Substitutions in a minibinder against a Micromonospora CU044_5270 family protein

The target was a CU044_5270 family protein from Micromonospora, possibly a single domain of it. Its site combined a sheet of strands, neighbouring helices and several loops, with aromatic, aliphatic and charged side chains close together. The binder had 68 residues. All structures and outcomes here came from computer prediction, and none was measured at the bench.

Target sequence: MSASPQPDLATAAARHGSLAVTRLVYPQPARHALRNLAATIATSPCDTASGRYDLIRYQQWRSESSPGEPETLQEVVRWNTGDLSGAQLATRHPPGPAPMTKHWWDPGQIPSDIPVNPILDPRQPFVIIDRLRHDNDRDYTAADAVQAIAELVSWHNARRDERATVLTTLAQYDQLVFYPRVSDRAGRVGVAIAATDSDDSQRRVLVVDPVTGDVLAYETARPDEIGAWRPTSYLLVMGRTRVDARWWEQPGPPPPARLHPQRARIDLSLFATPCLPMPEGDSR

Starting binder: MEKKIRREIREGFRNRPGLYKEAKPFLKELAEKYGVPFEEVVSIFYRLQLRGPNDFHEKLDVEELLED

Backbone model:
């Protein structure tokens, strides 16, 4: 079968206590740990793909924010390339009016401030966050940097040298805290890089693969009444690769047909990418 | 000008959890405050939602915002 069983909200809710943000232990200063990691990361299996489009798959969960505002879980498949064309499929749980929302961009239609082809110059690490955020008037915080990297990886298929640059950029933020062993929502083992917003309203955590430097997850939490961190969202990177075609551009049997994005069949198995560590208990 | 609008949008939705139910009036207030077309404020909001993980509770359909 080409598709995994759909996750449900009860399963997501049952796993909230397994999020890295709730089990951060053995805090360390981040600077040396991140510089060492950046110097030692290896090529990822995700780095070997070729194709016209970057393709990124991620899962995004948001907790119930108030009575009557239910939690949501969304699975996203996203294509993009340097000419600012791309596409996006999103499946929401609970479902909206349609089981899957479809979006596509002709060349030039992805907004130019989206980081599909960022300039990540390792010689200028202090300006990288400014280029990614370009919505701050000054003084980016460590929390801003963590969020900017999460935004980056939701759009950009980072090569090894770019992942190293991200780590050395993060190392410039003295307020970051490094945690040497965590597990993300999928049970993948990583390291965590955490910061708290300047008003203490939210903690932001990146989970990173300690071998490849891949960002595996981004998590947020707020303090509850007794000071424990209550999870509020996660982004879980399921895979990244490159492909030659969006869903309506797949080659089909003869004769050739001009396919429209709204009408073309979607076969997500053509975009599966198991190059990141597999979540426990998930089979394909 | 756009930077200030982006910041107010992020801060508004972060600080007011139910604001997305009242998003259209809020965005209209920002358009009036900064003297820009409502469509421009909606475009800025769309790009913020599109960028990735953010503090917005739920992604809003920008076409529905413009219809009313």
């Amino acid at each position: 079968m080409s598709a995994s069983p759909q996750p449900d909200l009860a399963t997501a809710a049952a796993r909230h206590g397994s999020l890295a943000v709730t089990r951060l232990v053995y805090p360390q200063p981040a600077r040396h740990a991140l510089r060492n990691l950046a110097a030692t990361i290896a090529t990822s299996p995700c780095d070997t793909a070729s194709g016209r489009y970057d393709l990124i798959r991620y899962q995004q969960w948001r907790s119930e924010s108030s009575p009557g505002e239910p939690e949501t879980l969304q699975e996203v498949v996203r294509w993009n390339t340097g000419d600012l064309s791309g596409a996006q499929l999103a499946t929401r749980h609970p479902p909206g009016p349609a089981p899957m929302t479809k979006h596509w961009w002709d060349p030039g239609q992805i907004p130019s401030d989206i980081p599909v082809n960022p300039i990540l110059d390792p010689r200028q690490p202090f300006v990288i966050i400014d280029r990614l955020r370009h919505d701050n008037d000054r003084d980016y915080t460590a929390a801003d940097a963590v969020q900017a990297i999460a935004e980056l990886v939701s759009w950009h298929n980072a090569r090894r040298d770019e992942r190293a640059t991200v780590l050395t950029t993060l190392a410039q933020y003295d307020q970051l805290v490094f945690y040497p062993r965590v597990s993300d929502r999928a049970g993948r083992v990583g390291v965590a890089i955490a910061a708290t917003d300047s008003d203490d309203s939210q903690r932001r955590v990146l989970v990173v693969d300690p071998v490849t430097g891949d960002v595996l997850a981004y998590e947020t939490a707020r303090p509850d009444e007794i000071g424990a961190w209550r999870p509020t969202s996660y982004l879980l990177v399921m895979g990244r690769t490159r492909v030659d075609a969006r869903w309506w551009e797949q080659p089909g049997p003869p004769p050739p047909a001009r396919l429209h994005p709204q009408r073309a069949r979607i076969d997500l198995s053509l975009f599966a990418t198991p190059c990141l560590p597999m979540p426990e208990g998930d089979s394909r | 000008m756009e930077k200030k609008i982006r910041r107010e949008i992020r801060e508004g939705f972060r600080n007011r959890p139910g604001l997305y139910k009242e998003a259209k009036p809020f965005l209209k207030e920002l358009a009036e405050k900064y003297g820009v077309p409502f469509e421009e404020v909606v475009s800025i909001f769309y790009r913020l939602q599109l960028r990735g993980p953010n503090d917005f509770h739920e992604k809003l359909d920008v076409e529905e915002l413009l219809e009313d």

Each variant was made from the best design so far and compared with it. Substitutions were always in the binder, and the residues it contacted were the target's.

The first variant was P17->K, at a loop proline that grazed target E69. It was predicted to improve binding and was kept. The lysine only brushed target S65, which explained little, although elsewhere binder R10 now packed on target R133 and binder R51 hydrogen-bonded to the backbone of target D113.

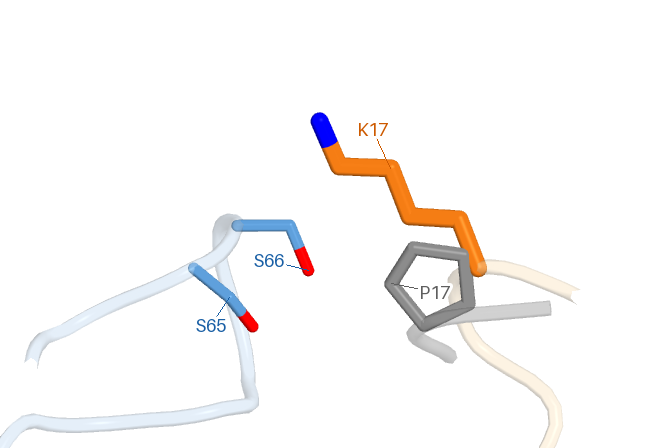
P17->K near target S65 and S66, with the old side chain in gray, the new one in orange and target residues in blue. Each close-up shows one of several predicted models, with close polar atoms joined by dashes; the text follows the consensus of the predictions, so the two can differ.

Next came R7->Y, R10->S and K59->L. In the first helix, R7 lay near the like-charged target R138, and R10 formed salt bridges with target D135 and E151. K59 had no stable contact. Predicted binding was greatly reduced, and the model found no reliable placement. Losing the R10 salt bridges was a plausible cause, though not an isolated one.

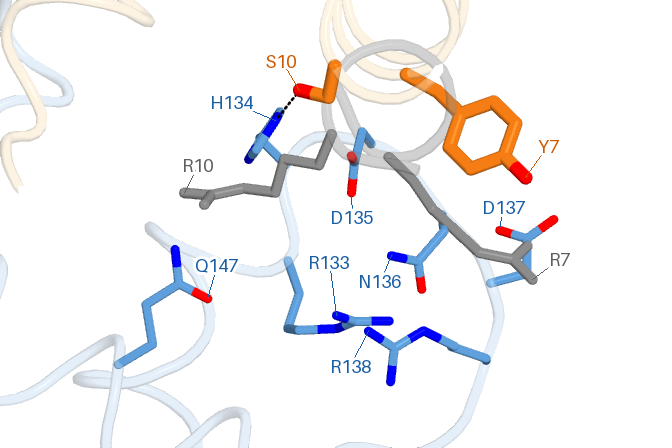
R10->S and R7->Y beside target R133, D135 and R138.

L50->V was paired with N54->K. L50, in the third helix, packed against target W105 and P111, while the backbone of loop residue N54 hydrogen-bonded to target R62. The pair came out far behind in the prediction, with no dependable pose. Valine may have been too short for the hydrophobic patch, or lysine unwelcome near the target arginine.

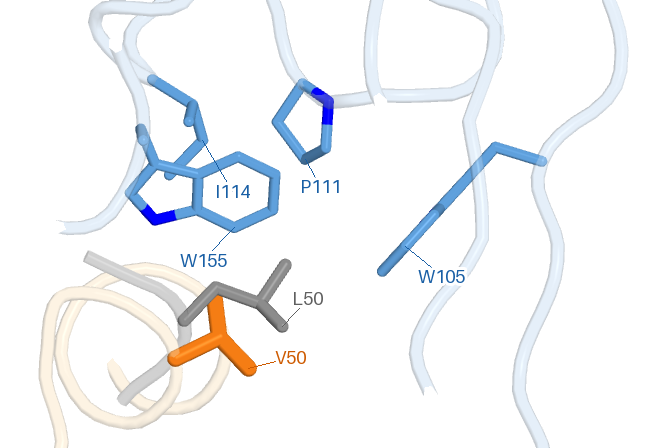
L50->V, laid onto the earlier design's pose, with target W105, P111, I114 and W155.

R10->E, L50->F and P53->F altered the salt-bridging arginine, the same leucine and a loop proline resting on target A150, E151, Y218 and L235. The variant was predicted to impair binding. The pose shifted: F50 reached target Q88 and H103, F53 kept the proline's packing partners, and E10 hydrogen-bonded to target H134. The added aromatic contact apparently did not offset the lost salt bridges or the displacement.

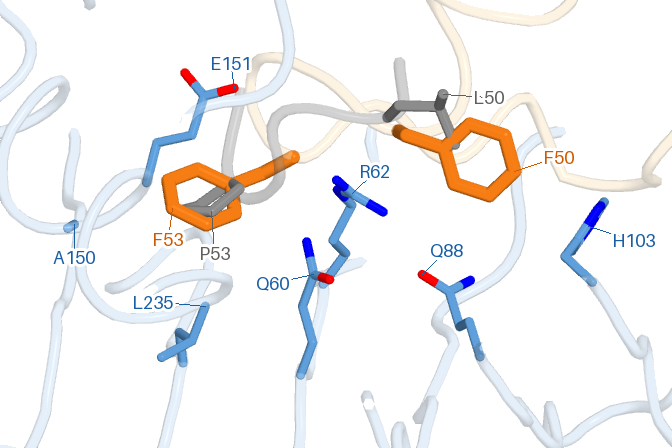
P53->F and L50->F among target Q88, H103, A150, E151 and L235.

R10->K, K17->H and P53->I revisited the arginine bridging target D135 and E151, the lysine near target S65 and the packed proline. Binding was far less likely, by the model, and no trustworthy pose emerged. Keeping a positive charge at position 10 was not enough in this combination. Arginine's broader hydrogen-bonding group or proline's rigidity may have been missed.

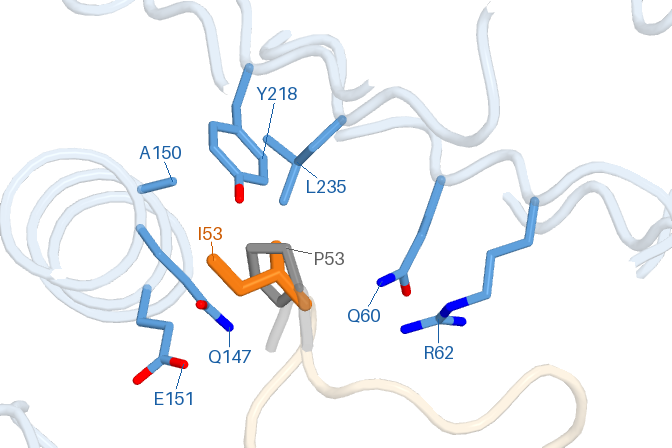
P53->I with target A150, E151, Y218 and L235.

E11->D and Y20->R changed a first-helix glutamate with no lasting contact and a second-helix tyrosine that skimmed target G68 and E69. This variant came out ahead in the prediction and became the best design so far. D11 still had no steady partner, while the R20 backbone hydrogen-bonded to target E69, and binder R7 gained a salt bridge with target D135. A positive side chain probably suited the acidic loop around target E69, though the substitutions were not separated.

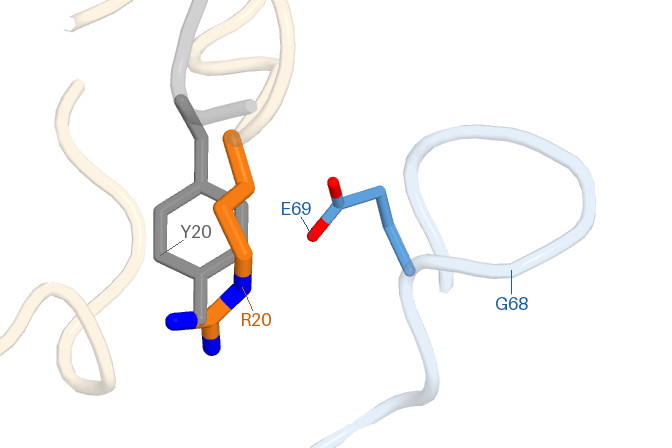
Y20->R beside target G68 and E69.

K17->P, G52->S and K59->F followed. K17 had grazed target S65 and R222, G52 had lightly touched target Q60, S154 and W155, and K59 had packed on target T72 near the positive R92. Predicted binding was improved, and all three were carried forward. In a shifted pose, the restored proline packed on target S65 and S66, and S52 hydrogen-bonded to target E151. F59 lay against target H103, its backbone bonded to target Q74. Exchanging a repelled charge for a ring on the sheet may have helped, as may the serine's hydroxyl.

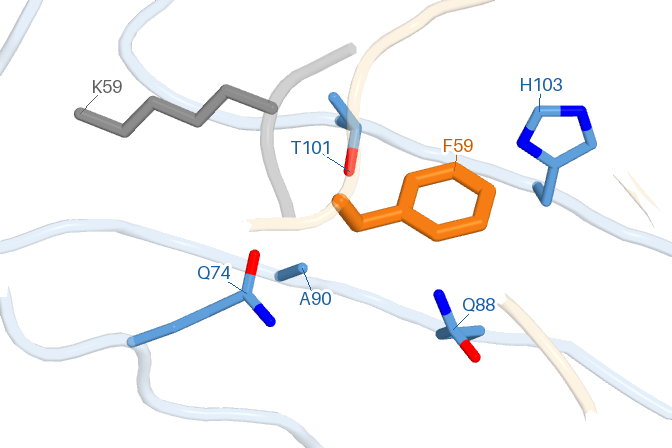
K59->F, with the old binder laid onto the new pose, near target Q74, Q88, A90, T101 and H103.

K21->R stood alone, at a second-helix lysine salt-bridged to target E69. Predicted binding was essentially unchanged, so the lysine stayed. Arginine kept the bridge and added some packing, suggesting that either positive side chain served here.

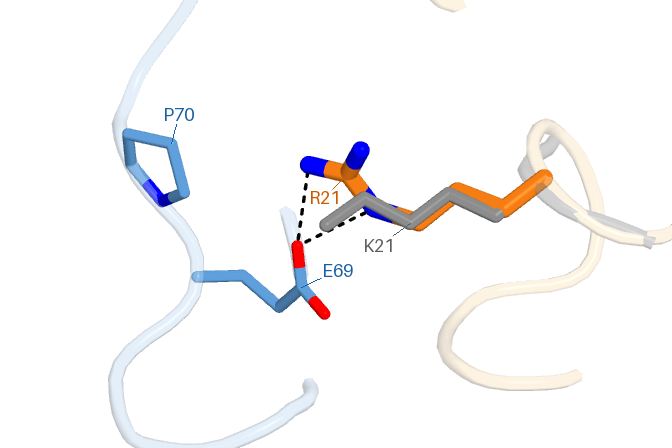
K21->R beside target E69 and P70.

Another variant combined F13->E, S52->L and P53->Y. F13 just reached target R62, S52 hydrogen-bonded to target E151, and P53 now rested on target Y58. It was predicted to diminish binding sharply. The pose moved, with L52 against target A150, E151, Y218 and L235, Y53 on target Q147, and E13 out of steady contact. The bulkier side chains probably forced the loop to reseat, and the serine's hydrogen bond was gone.

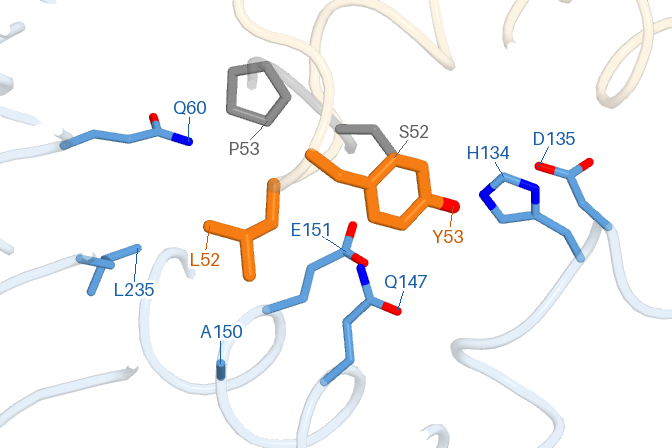
P53->Y and S52->L, with the old binder laid onto the new pose, near target Q147, A150, E151 and L235.

Y46->E, N54->M and L60->I were tried together. Y46, in the third helix, hydrogen-bonded to target W105. N54 packed on target Y218 and hydrogen-bonded to target R62, S233 and L235, while L60 had no regular partner. The set was predicted to boost binding and was adopted. M54 kept the backbone bond to target R62 and packed across target Q147, A150, E151 and Y218. E46 only skimmed target H103, and I60 still made no steady contact. A flexible, nonpolar methionine filling that pocket was the likeliest explanation, although it was never tested alone.

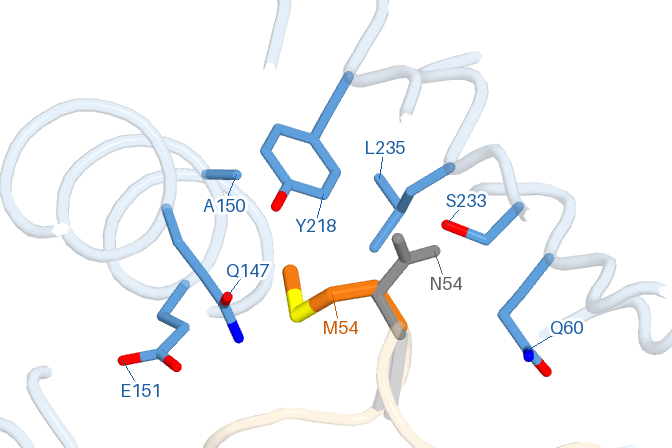
N54->M among target Q147, A150, E151, Y218, S233 and L235.

F59->A was a single substitution of the ring that by then lay on target Q88, A90 and T101, with its backbone bonded to target Q74. The variant was less likely to bind, by the model. Alanine scarcely reached target Q74, and binder R20 lost its bonds to target E64 and T72. The ring evidently mattered, perhaps by steadying neighbouring contacts as well as covering the sheet.

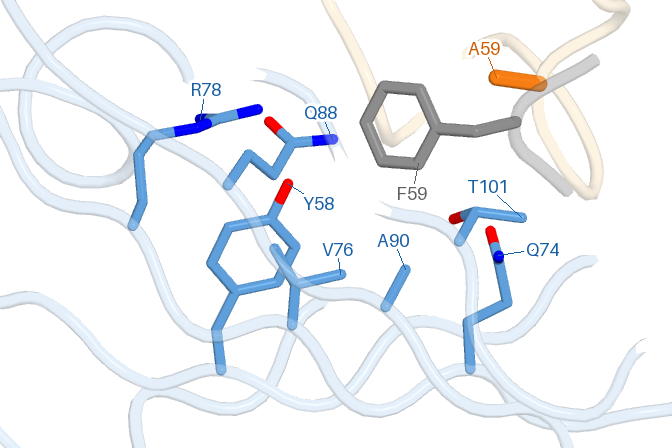
F59->A over target Q74, Q88, A90 and T101.

In the variant with R6->H, R14->D and F56->E, the old R6 had a salt bridge to target D135. R14 hydrogen-bonded to target R62 and Q147, and the F56 backbone to target Q60. Predicted binding fell steeply, and the binder could not be placed with confidence. Shortening both arginines and replacing a ring with a charge could have disturbed the helix and the loop at once.

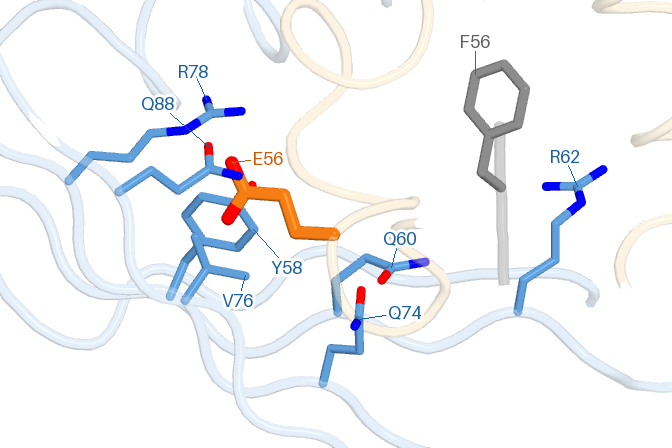
F56->E, laid onto the earlier design's pose, with target Y58, Q60, R62 and V76.

R20->Y, R47->D and S52->H came next. R20 formed a salt bridge with target E64 and hydrogen bonds with target P70 and T72. R47 paired with target D113, and S52 bonded to target E151. The variant finished well behind in the prediction. H52 retained the serine's contacts, but Y20 had no steady partner and D47 merely grazed target P111. Losing the salt bridges, and bringing an acid toward target D113, probably accounted for much of the drop.

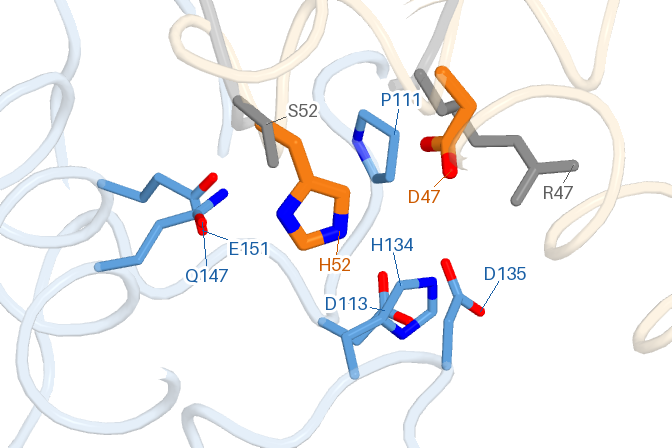
S52->H and R47->D with target P111, D113 and E151.

E46->T, D55->Y and E58->N each removed an acid. E46 brushed target H103, D55 hydrogen-bonded to target Q147 despite the nearby E151, and E58 formed a salt bridge with target R92. These were predicted to impair binding severely, leaving no credible pose. The loop's polar contacts may have outweighed any relief of repulsion from target E151, but the cause was unresolved.

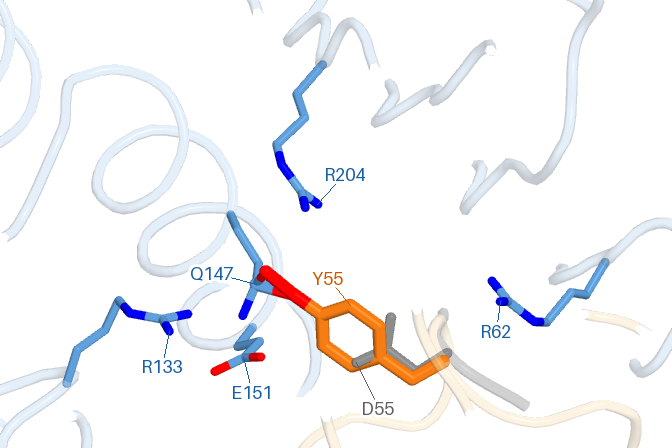
D55->Y near target R62, Q147, E151 and R204.

R20->Y was then combined with R51->S. R20 held target E64, P70 and T72, while R51, in the third helix, bonded to the backbone of target L132 and formed a salt bridge with target E151. Predicted binding was much reduced. Y20 managed a hydrogen bond and packing with target E64, but S51 made only glancing contacts. Serine presumably lacked the reach and charge to span target L132 and E151, and tyrosine could not supply a salt bridge.

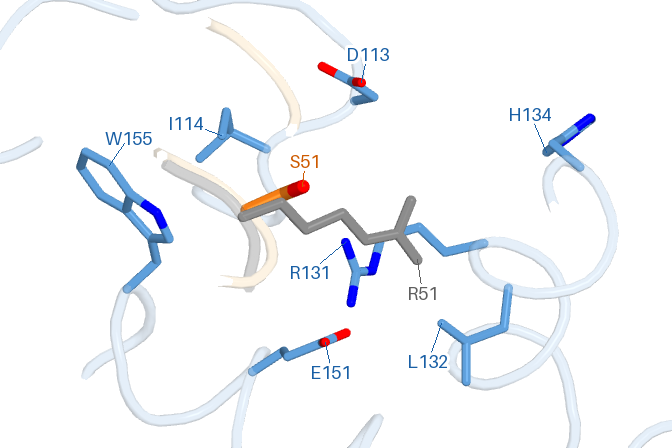
R51->S among target D113, I114, L132, E151 and W155.

E46->I, P53->R and F56->Y replaced the glutamate near target H103, the proline on target Y58 and the phenylalanine whose backbone, like the proline's, bonded to target Q60. The model judged binding far less likely and gave no reliable pose. Every variant that replaced P53 had fallen behind, consistent with proline shaping this loop, although other substitutions always came with it.

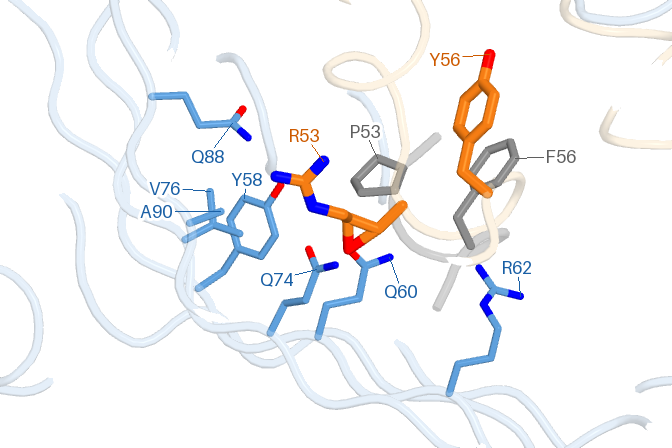
P53->R and F56->Y with target Y58, Q60, R62 and V76.

R20->H, M54->I and D61->S changed the arginine paired with target E64, the methionine in the pocket by target Y218, and an aspartate just touching target T101. The variant came out behind in the prediction. H20 kept only a hydrogen bond to target E64, I54 exchanged target A150 for L235, and S61 had no stable contact. The lost salt bridge, or a poorer fit of the branched isoleucine, may have been responsible.

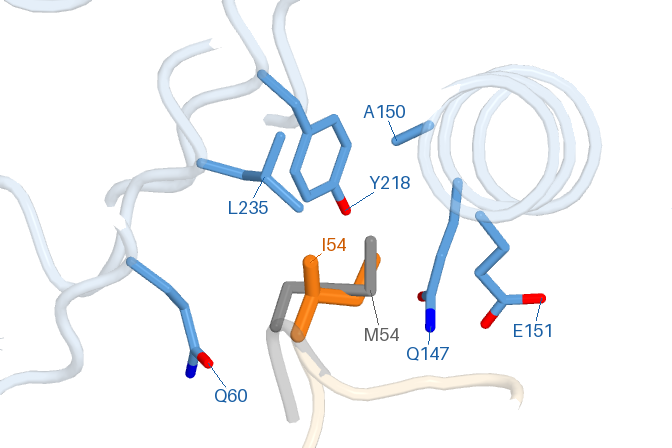
M54->I among target Q147, A150, E151, Y218 and L235.

The best design overall carried E11->D, Y20->R, Y46->E, G52->S, N54->M, K59->F and L60->I, with position 17 back at proline. It came out far ahead of the starting binder in the prediction, and its interface was modelled with confidence.

Final binder: MEKKIRREIRDGFRNRPGLRKEAKPFLKELAEKYGVPFEEVVSIFERLQLRSPMDFHEFIDVEELLED

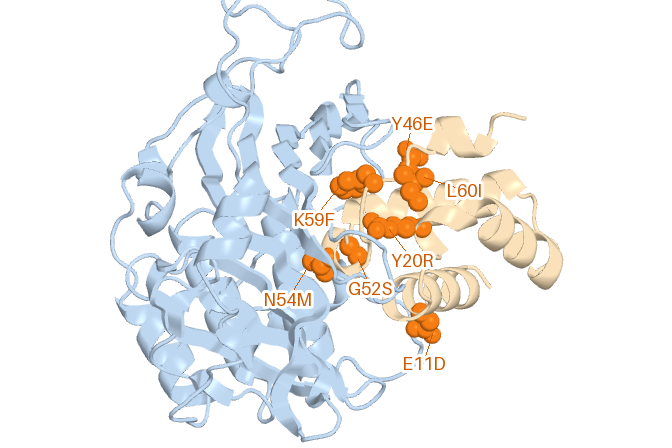
The whole final complex, with the target in pale blue, the binder in pale orange and side chains that differ from the start as orange spheres.

The predictions favored long positive side chains facing the target's acids: binder R6 and R10 at target D135, R10 and R51 at target E151, R47 at target D113, and R20 at target E64. Either lysine or arginine at binder position 21 suited target E69. They also favored nonpolar packing by binder L50 on target W105 and W155, M54 by target A150 and Y218, and F59 on target Q88, A90 and T101. The binder loop running along the sheet fared best with a small hydrogen-bonding residue at 52, proline at 53, F56 retained, and acids at 55 and 58 for target Q147 and R92.

The changes to avoid, by the model, were shortening or reversing the charge of the contacting arginines, crowding positions 52 and 53, resizing L50 and removing the ring at 59. Of these, only the loss of that ring was tested alone, so the rest remained inferences from combined substitutions.